# Substitutions in a minibinder against a COQ10 START domain protein

The binder covered a largely hydrophobic surface, made of one helix and several neighbouring loops, on a coenzyme Q-binding protein COQ10 START domain-containing protein from unclassified Deltaproteobacteria. All structures and outcomes described here were computed, and none was tested by experiment.

Target sequence: MVSQSILIQAPIDVVYNCIVDFESYPQFLPEVKSAKVEWVDDKEMEVAFKVNLIKEIAYTLHFELDPSRSVYWKLKRGDMMKTNSGSWELKAKSDNTTHATYAIDIGFGLWVPKMITETLTEKSLPQTLKRFKKRAERATLSLRGAKATK

Starting binder, 71 residues: NNNFSPRERRMIELQEKLMDAFFEFKEFKRKREAREELDEEDEKELDAIEEMLFEKWKAAFAELMDFYESQ

Folding the sequences together gives this model.
Amino acid sequence: MVSQSILIQAPIDVVYNCIVDFESYPQFLPEVKSAKVEWVDDKEMEVAFKVNLIKEIAYTLHFELDPSRSVYWKLKRGDMMKTNSGSWELKAKSDNTTHATYAIDIGFGLWVPKMITETLTEKSLPQTLKRFKKRAERATLSLRGAKATK
Amino acid sequence: NNNFSPRERRMIELQEKLMDAFFEFKEFKRKREAREELDEEDEKELDAIEEMLFEKWKAAFAELMDFYESQ
Repeated sequence: MVSQSILIQAPIDVVYNCIVDFESYPQFLPEVKSAKVEWVDDKEMEVAFKVNLIKEIAYTLHFELDPSRSVYWKLKRGDMMKTNSGSWELKAKSDNTTHATYAIDIGFGLWVPKMITETLTEKSLPQTLKRFKKRAERATLSLRGAKATK
Repeated sequence: NNNFSPRERRMIELQEKLMDAFFEFKEFKRKREAREELDEEDEKELDAIEEMLFEKWKAAFAELMDFYESQ
């Protein structure tokens, strides 16, 4: 399990909405080639991803949602990937500042040592969080610009 | 080795290639993090070497993944 926190200058609802807008991920996460919501039922979703990590990998995640508080997931199905689970935990620091904690655990099985997957995750995670931060902050600035007469 | 099938032998070779590239990358990073400071020009050169070692590691990983998928 690899975990990192980031401070985002955006309201918690904006941050949450960016996180659960899965089908928009290819717009701001270069590694995500596609994300397709397969179904939604109350606070649960399943999303099929194609990502280019080392090479293109396809998998489906099952999400459990708690609006503007948390997102949890686990692997539903994947050929190469044996485990994929994780979470976002969100806390409002102010009306325009969110503390977001991301945790993820990825595994390909015994043919790849865990040390390899943890190192890959640790190397990629800071940039991924920075892209979510940028996305949410841009959405917030757009809302502020729309209110302003200038 | 005679104790392994050709497929098993190839898998072991690819895993060893991946681990060799991985530890080369990790050892380079460890030495950079433990060293006394260098000037900015030397740091840029070390950045380039680190990226090359990371890409070598990723390529070895991709080769192993391709083999795993090939049945």

The target helix presented M115, I116, T119, L120 and K123, and the loops contributed I54, K55, M80, F108, W111, V112 and P113. The binder met this surface with two helices. Helix 1 lay mainly along the target helix, while helix 2 reached from there across the loops. Each step below was applied to the best design so far and compared with it.

## Step 1: F54->A

F54->A was predicted to weaken binding greatly. In helix 2 of the binder, F54 had packed against target L120 and K123. With alanine, no reliable binding pose emerged, suggesting that a methyl group could not replace the ring's nonpolar surface. The starting design was retained.

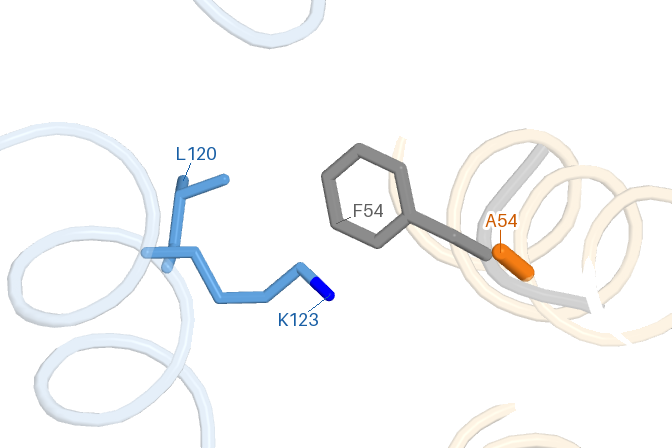
F54->A beside target L120 and K123, with the old side chain gray, the new one orange and target residues blue. In every panel, a dashed line is a polar contact in that particular model; the text follows the consensus of the predictions, so the two can differ.

## Step 2: F54->N

F54->N rendered the binder far less potent in the prediction. Again the complex could not be modelled with confidence. Asparagine is larger than alanine but polar, and was probably a poor partner for target L120 and the aliphatic stem of K123. F54 stayed.

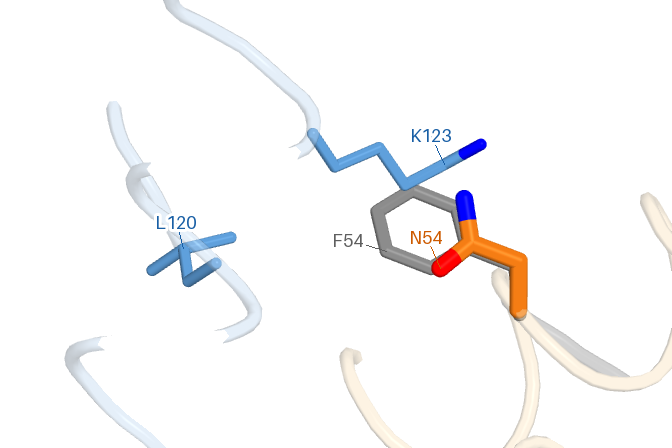
F54->N near target L120 and K123, with the variant laid onto the earlier design's pose.

## Step 3: A62->R + L64->H + M65->V

With A62->R + L64->H + M65->V, the binder's modelled hold became much looser. All three positions lay in helix 2: A62 had grazed target I54, L64 had rested on W111, and M65 had reached I54, K55, M80, F108 and W111. The variant had no dependable pose and was dropped. Added polarity and a shorter side chain at 65 were both plausible causes.

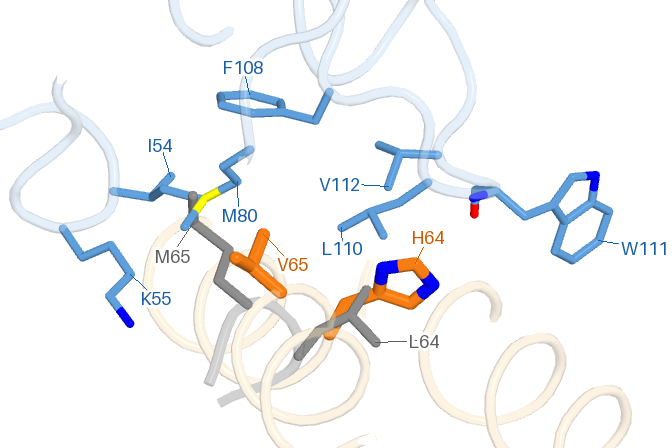
M65->V and L64->H among target I54, K55, M80, F108 and W111.

## Step 4: F22->V + K29->R + W57->F

Predicted binding strength for F22->V + K29->R + W57->F was far higher than for the starting design. V22 in helix 1 kept the contacts with target M115, I116 and T119, and F57 in helix 2 kept those with I116, T119 and L120. R29 reached target K123, whereas K29 had lacked a steady partner.

Elsewhere, binder M19 and K26 gained packing on target M115, and binder F25 on T119. Smaller side chains may have let the binder settle closer to the target helix, although this step could not apportion credit. All three substitutions were carried forward.

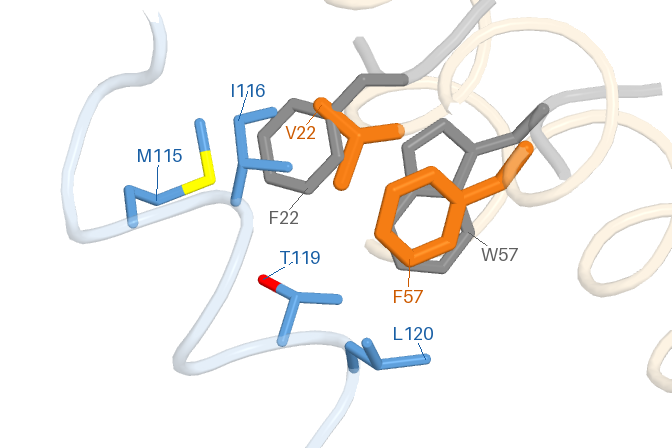
F22->V and W57->F against target M115, I116, T119 and L120.

## Step 5: L64->F

L64->F was expected to strengthen binding. In the best design so far, L64 in helix 2 only brushed target W111, whereas phenylalanine packed against both W111 and V112. The larger ring appeared to bridge a gap to this hydrophobic loop, and the variant became the best design so far.

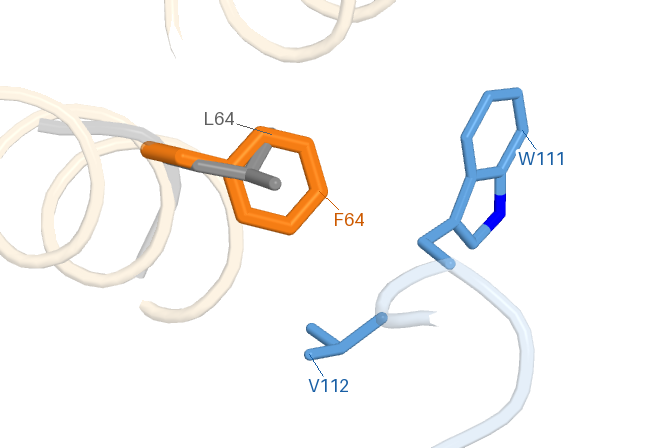
L64->F beside target W111 and V112.

## Step 6: F54->E

F54->E made the binder a far less potent one in the prediction. Glutamate still lay against target K123 but gave up L120, and binder E51 lost its salt bridge to K123. A negative charge near that lysine apparently could not make up for the ring's hydrophobic packing. F54 was retained.

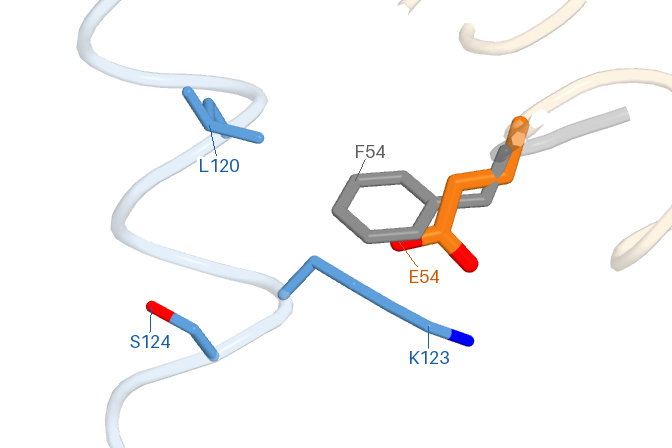
F54->E near target L120, K123 and S124.

## Step 7: M11->V + E51->Q + M65->F

The computed effect of M11->V + E51->Q + M65->F was a looser hold. In helix 1, V11 lost the packing of M11 on target W111. In helix 2, neutral Q51 barely reached target K123, with which E51 had formed a salt bridge. F65 kept target I54, M80 and F108 and added K55. The losses may have outweighed that addition, and the set was discarded.

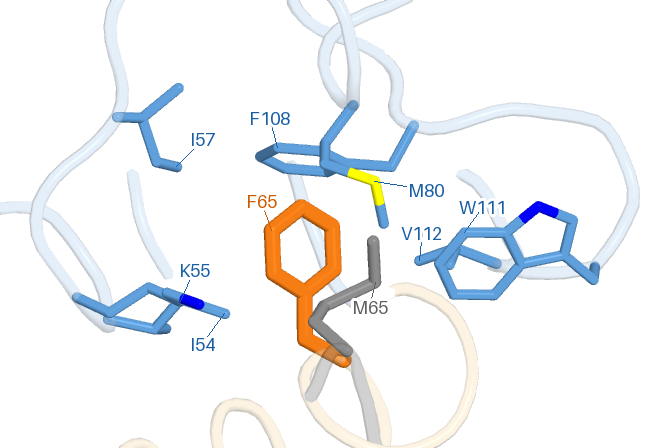
M65->F among target I54, K55, M80 and F108.

## Step 8: K26->R

Predicted binding strength for K26->R seemed level with the best design so far. Arginine in helix 1 preserved the packing on target M115 and T119, and added a hydrogen bond to T119 and a salt bridge to E122. The cost of stripping water from these polar groups may have offset the new bonds. K26 was kept.

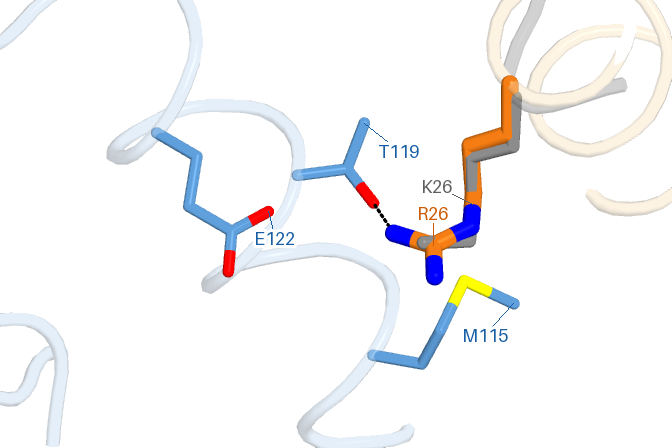
K26->R beside target M115, T119 and E122.

## Step 9: Q71->N

Q71->N was predicted to leave binding essentially unchanged. Neither amide made steady contact with the target from this position at the binder's C terminus. The substitution was not adopted.

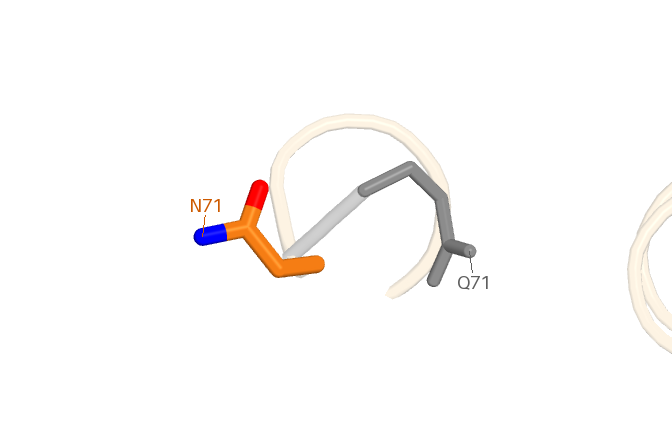
Q71->N, with no target residue close enough to be drawn.

## Step 10: S70->A

S70->A left the modelled binder neither more nor less potent. Alanine generally favours a helix more than serine does, but neither engaged the target from the end of helix 2. S70 remained.

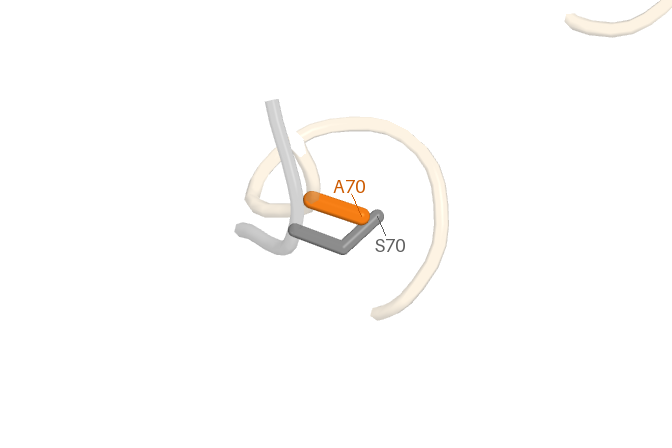
S70->A, with no target residue within drawing range.

## Step 11: R29->H + E50->D + F54->Q

Under R29->H + E50->D + F54->Q, the predicted hold was far looser. All three original residues had met target K123: R29 marginally, E50 through a salt bridge, and F54 through packing that extended to L120. No trustworthy pose was obtained, and the variant was rejected. The earlier steps made loss of F54 the likeliest cause, although the other substitutions may have contributed.

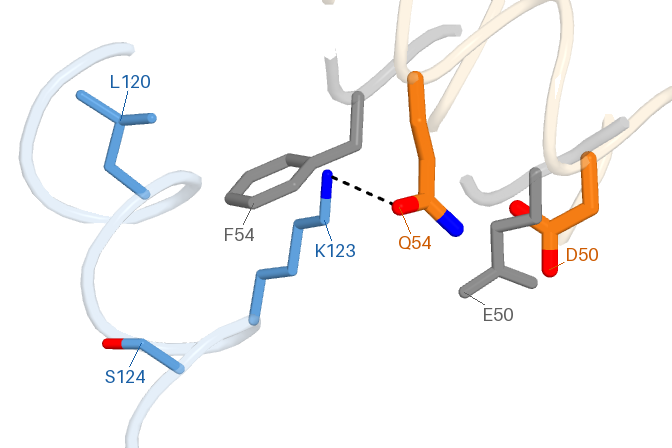
F54->Q and E50->D near target L120, K123 and S124.

## Step 12: L18->Y + F57->L + Y68->G

Computed binding strength for L18->Y + F57->L + Y68->G fell far below that of the best design so far. Y18 in helix 1 kept target I116 and added a hydrogen bond to the W111 backbone. L57 held L120 but lost I116 and T119, while G68 gave up the tyrosine's packing on W111.

Neighbouring contacts shifted too. Binder F61 gained target L120 as K58 lost it, and binder M65 exchanged target I54 for K55 and I57. The loss of aromatic packing at 57 and 68 probably outweighed the new bond, and glycine may also have destabilised helix 2. Nothing was carried forward.

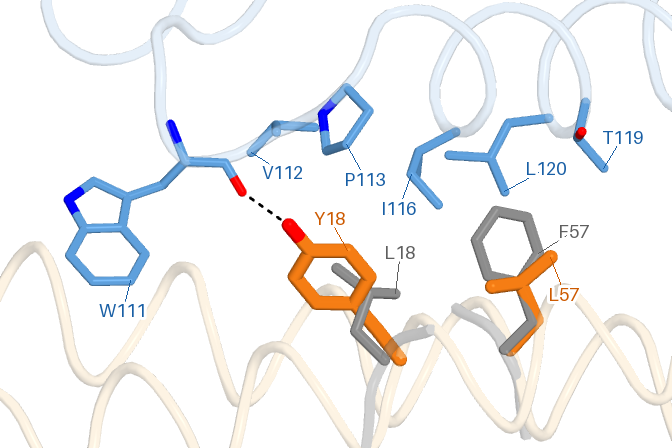
F57->L and L18->Y near target W111, I116, T119 and L120.

## Step 13: D47->S

D47->S was expected to make little difference to binding. Neither aspartate nor serine had a steady target partner at this helix 2 position, so the removed charge lay outside the interface. D47 was kept.

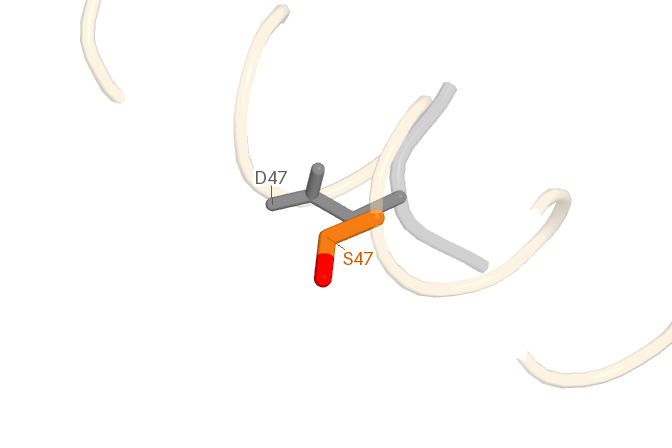
D47->S, with no target residue near enough to show.

## Step 14: R29->K

R29->K left the binder about equally potent in the prediction. Arginine had only skimmed target K123, and lysine made no steady contact. This reversal suggested that the gain in step 4 came from V22, F57 or both. R29 stayed in the design.

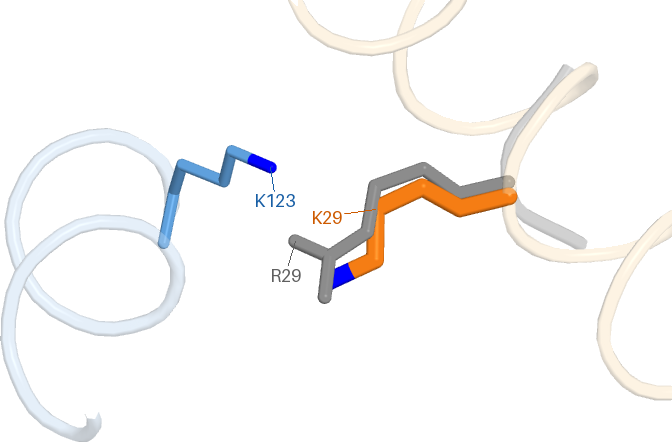
R29->K near target K123.

## Step 15: R29->K + K44->E + F57->L

With R29->K + K44->E + F57->L, the modelled hold loosened. Binder positions 29 and 44 had little or no target contact before or after. L57 again kept only target L120, losing I116 and T119, and much of the rearrangement in step 12 recurred. Since R29->K alone had been neutral, F57->L was the likeliest cause, though an effect of the charge reversal at 44 could not be excluded. The set was not adopted.

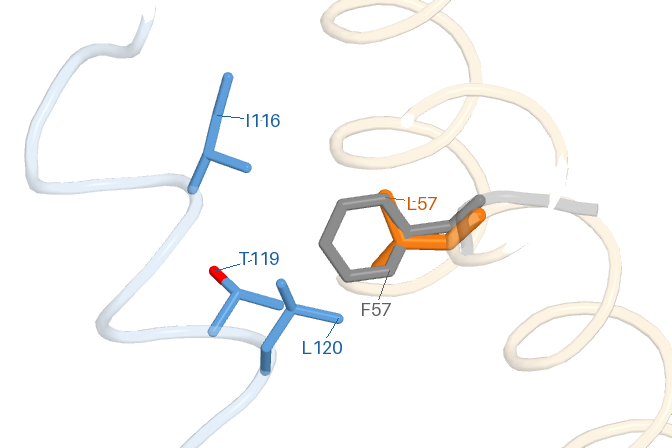
F57->L against target I116, T119 and L120.

## Step 16: V22->F + R35->M + E69->L

Predicted binding strength for V22->F + R35->M + E69->L was lower than for the best design so far. F22 met target M115, I116 and T119, as valine had. Loop position 35 stayed clear of the target, and L69 packed on M80 like the glutamate before it.

However, binder K26 lost target M115, F57 lost T119, and E51 lost its salt bridge to K123. This fitted the idea that a ring at 22 propped the partners apart, without proving it. The variant was discarded.

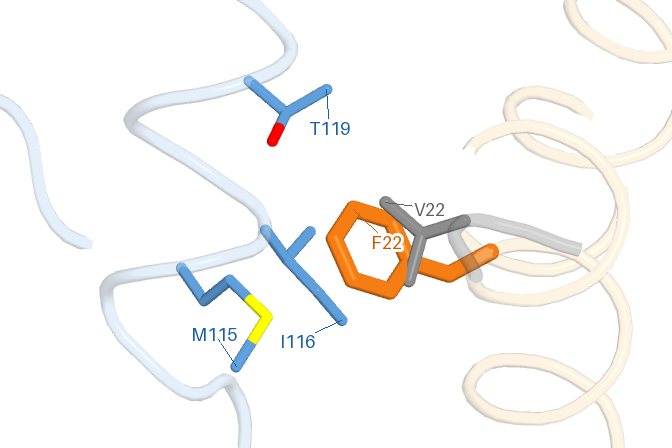
V22->F against target M115, I116 and T119.

## Step 17: F61->A + F64->L + E69->W

F61->A + F64->L + E69->W was predicted to weaken binding sharply. F61 in helix 2 had spanned target I54, F108, V112 and I116, of which alanine retained only I54, and binder K58 and A62 both lost that residue. L64 lost V112 and scarcely reached W111, reversing step 5, while W69 merely preserved the M80 contact. Removing both rings probably hollowed out the hydrophobic centre of the interface. The set was rejected.

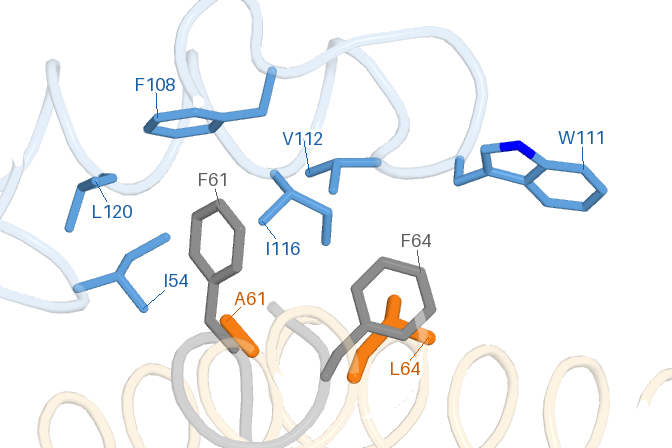
F61->A and F64->L among target I54, F108, W111, V112 and I116.

## Step 18: Q15->W

Q15->W rendered the modelled binder less potent. In helix 1, Q15 had packed on target W111 and hydrogen-bonded to its backbone. Tryptophan lost both interactions and lay on P113 instead, while binder M11 lost W111 and F64 lost V112. The bulky ring seemed unable to replace the amide's anchoring of this loop. Q15 was retained.

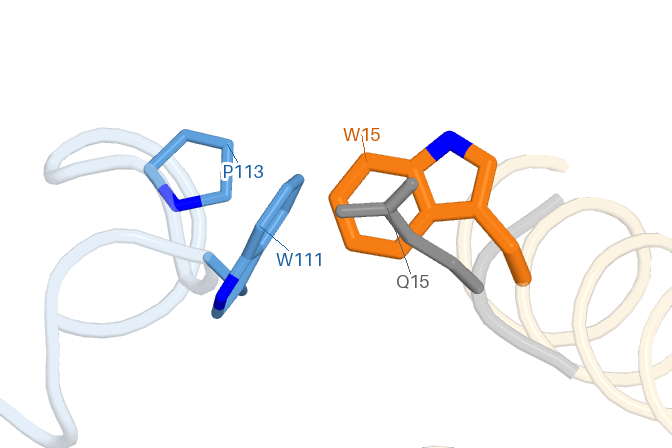
Q15->W beside target W111 and P113.

## Step 19: Q15->V

The computed effect of Q15->V was a much looser hold. Valine still packed on target W111, but its side chain could not form the hydrogen bond. Binder A62 also lost target I54, while M65 gained K55. Both replacements of Q15 thus pointed to the backbone bond as important, though the contacts did not explain why valine fared worse. Q15 stayed.

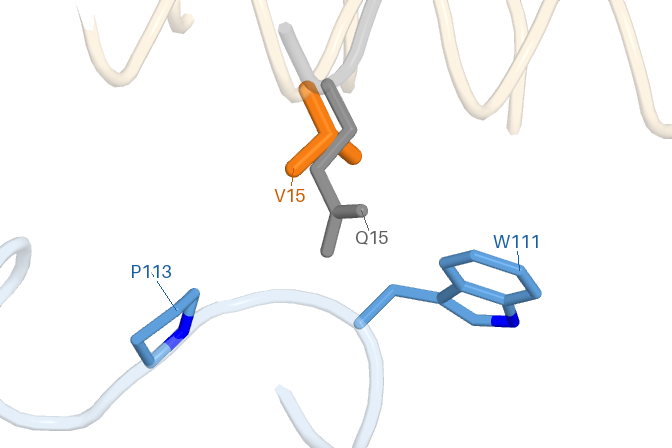
Q15->V beside target W111 and P113.

## The final design and what the predictions favoured

The best design overall came from step 5 and carried F22->V + K29->R + W57->F + L64->F. Its interface was modelled with confidence, and it was predicted to bind far better than the starting design.

Final binder: NNNFSPRERRMIELQEKLMDAVFEFKEFRRKREAREELDEEDEKELDAIEEMLFEKFKAAFAEFMDFYESQ

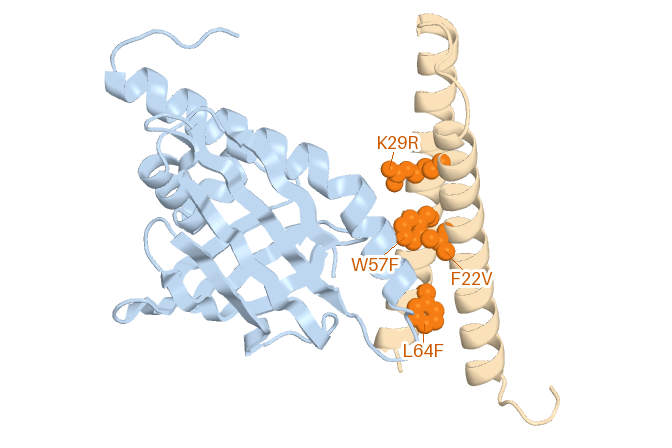
The whole final complex, with the target pale blue, the binder pale orange and side chains that differ from the start as orange spheres.

The predictions favoured a row of aromatic side chains on binder helix 2: F54 on target L120 and K123, F57 on I116, T119 and L120, F61 between I54, F108, V112 and I116, and F64 on W111 and V112. On helix 1, they favoured glutamine at 15, able to hydrogen-bond to the target W111 backbone, and a compact hydrophobic residue such as valine at 22. The evidence for positions 22, 57 and 61 came only from combined substitutions.

Around this core, the favoured design kept binder M11 and Y68 on target W111, M65 on I54, M80 and F108, and acidic E50 and E51 beside K123. Extra polar bonds from position 26 and the changes tried at 29, 47, 70 and 71 brought no predicted gain on their own. The predictions argued against small or polar residues at 54, loss of the amide at 15, leucine at 64 and, more tentatively, a bulky ring at 22 or removal of the rings at 57 and 61.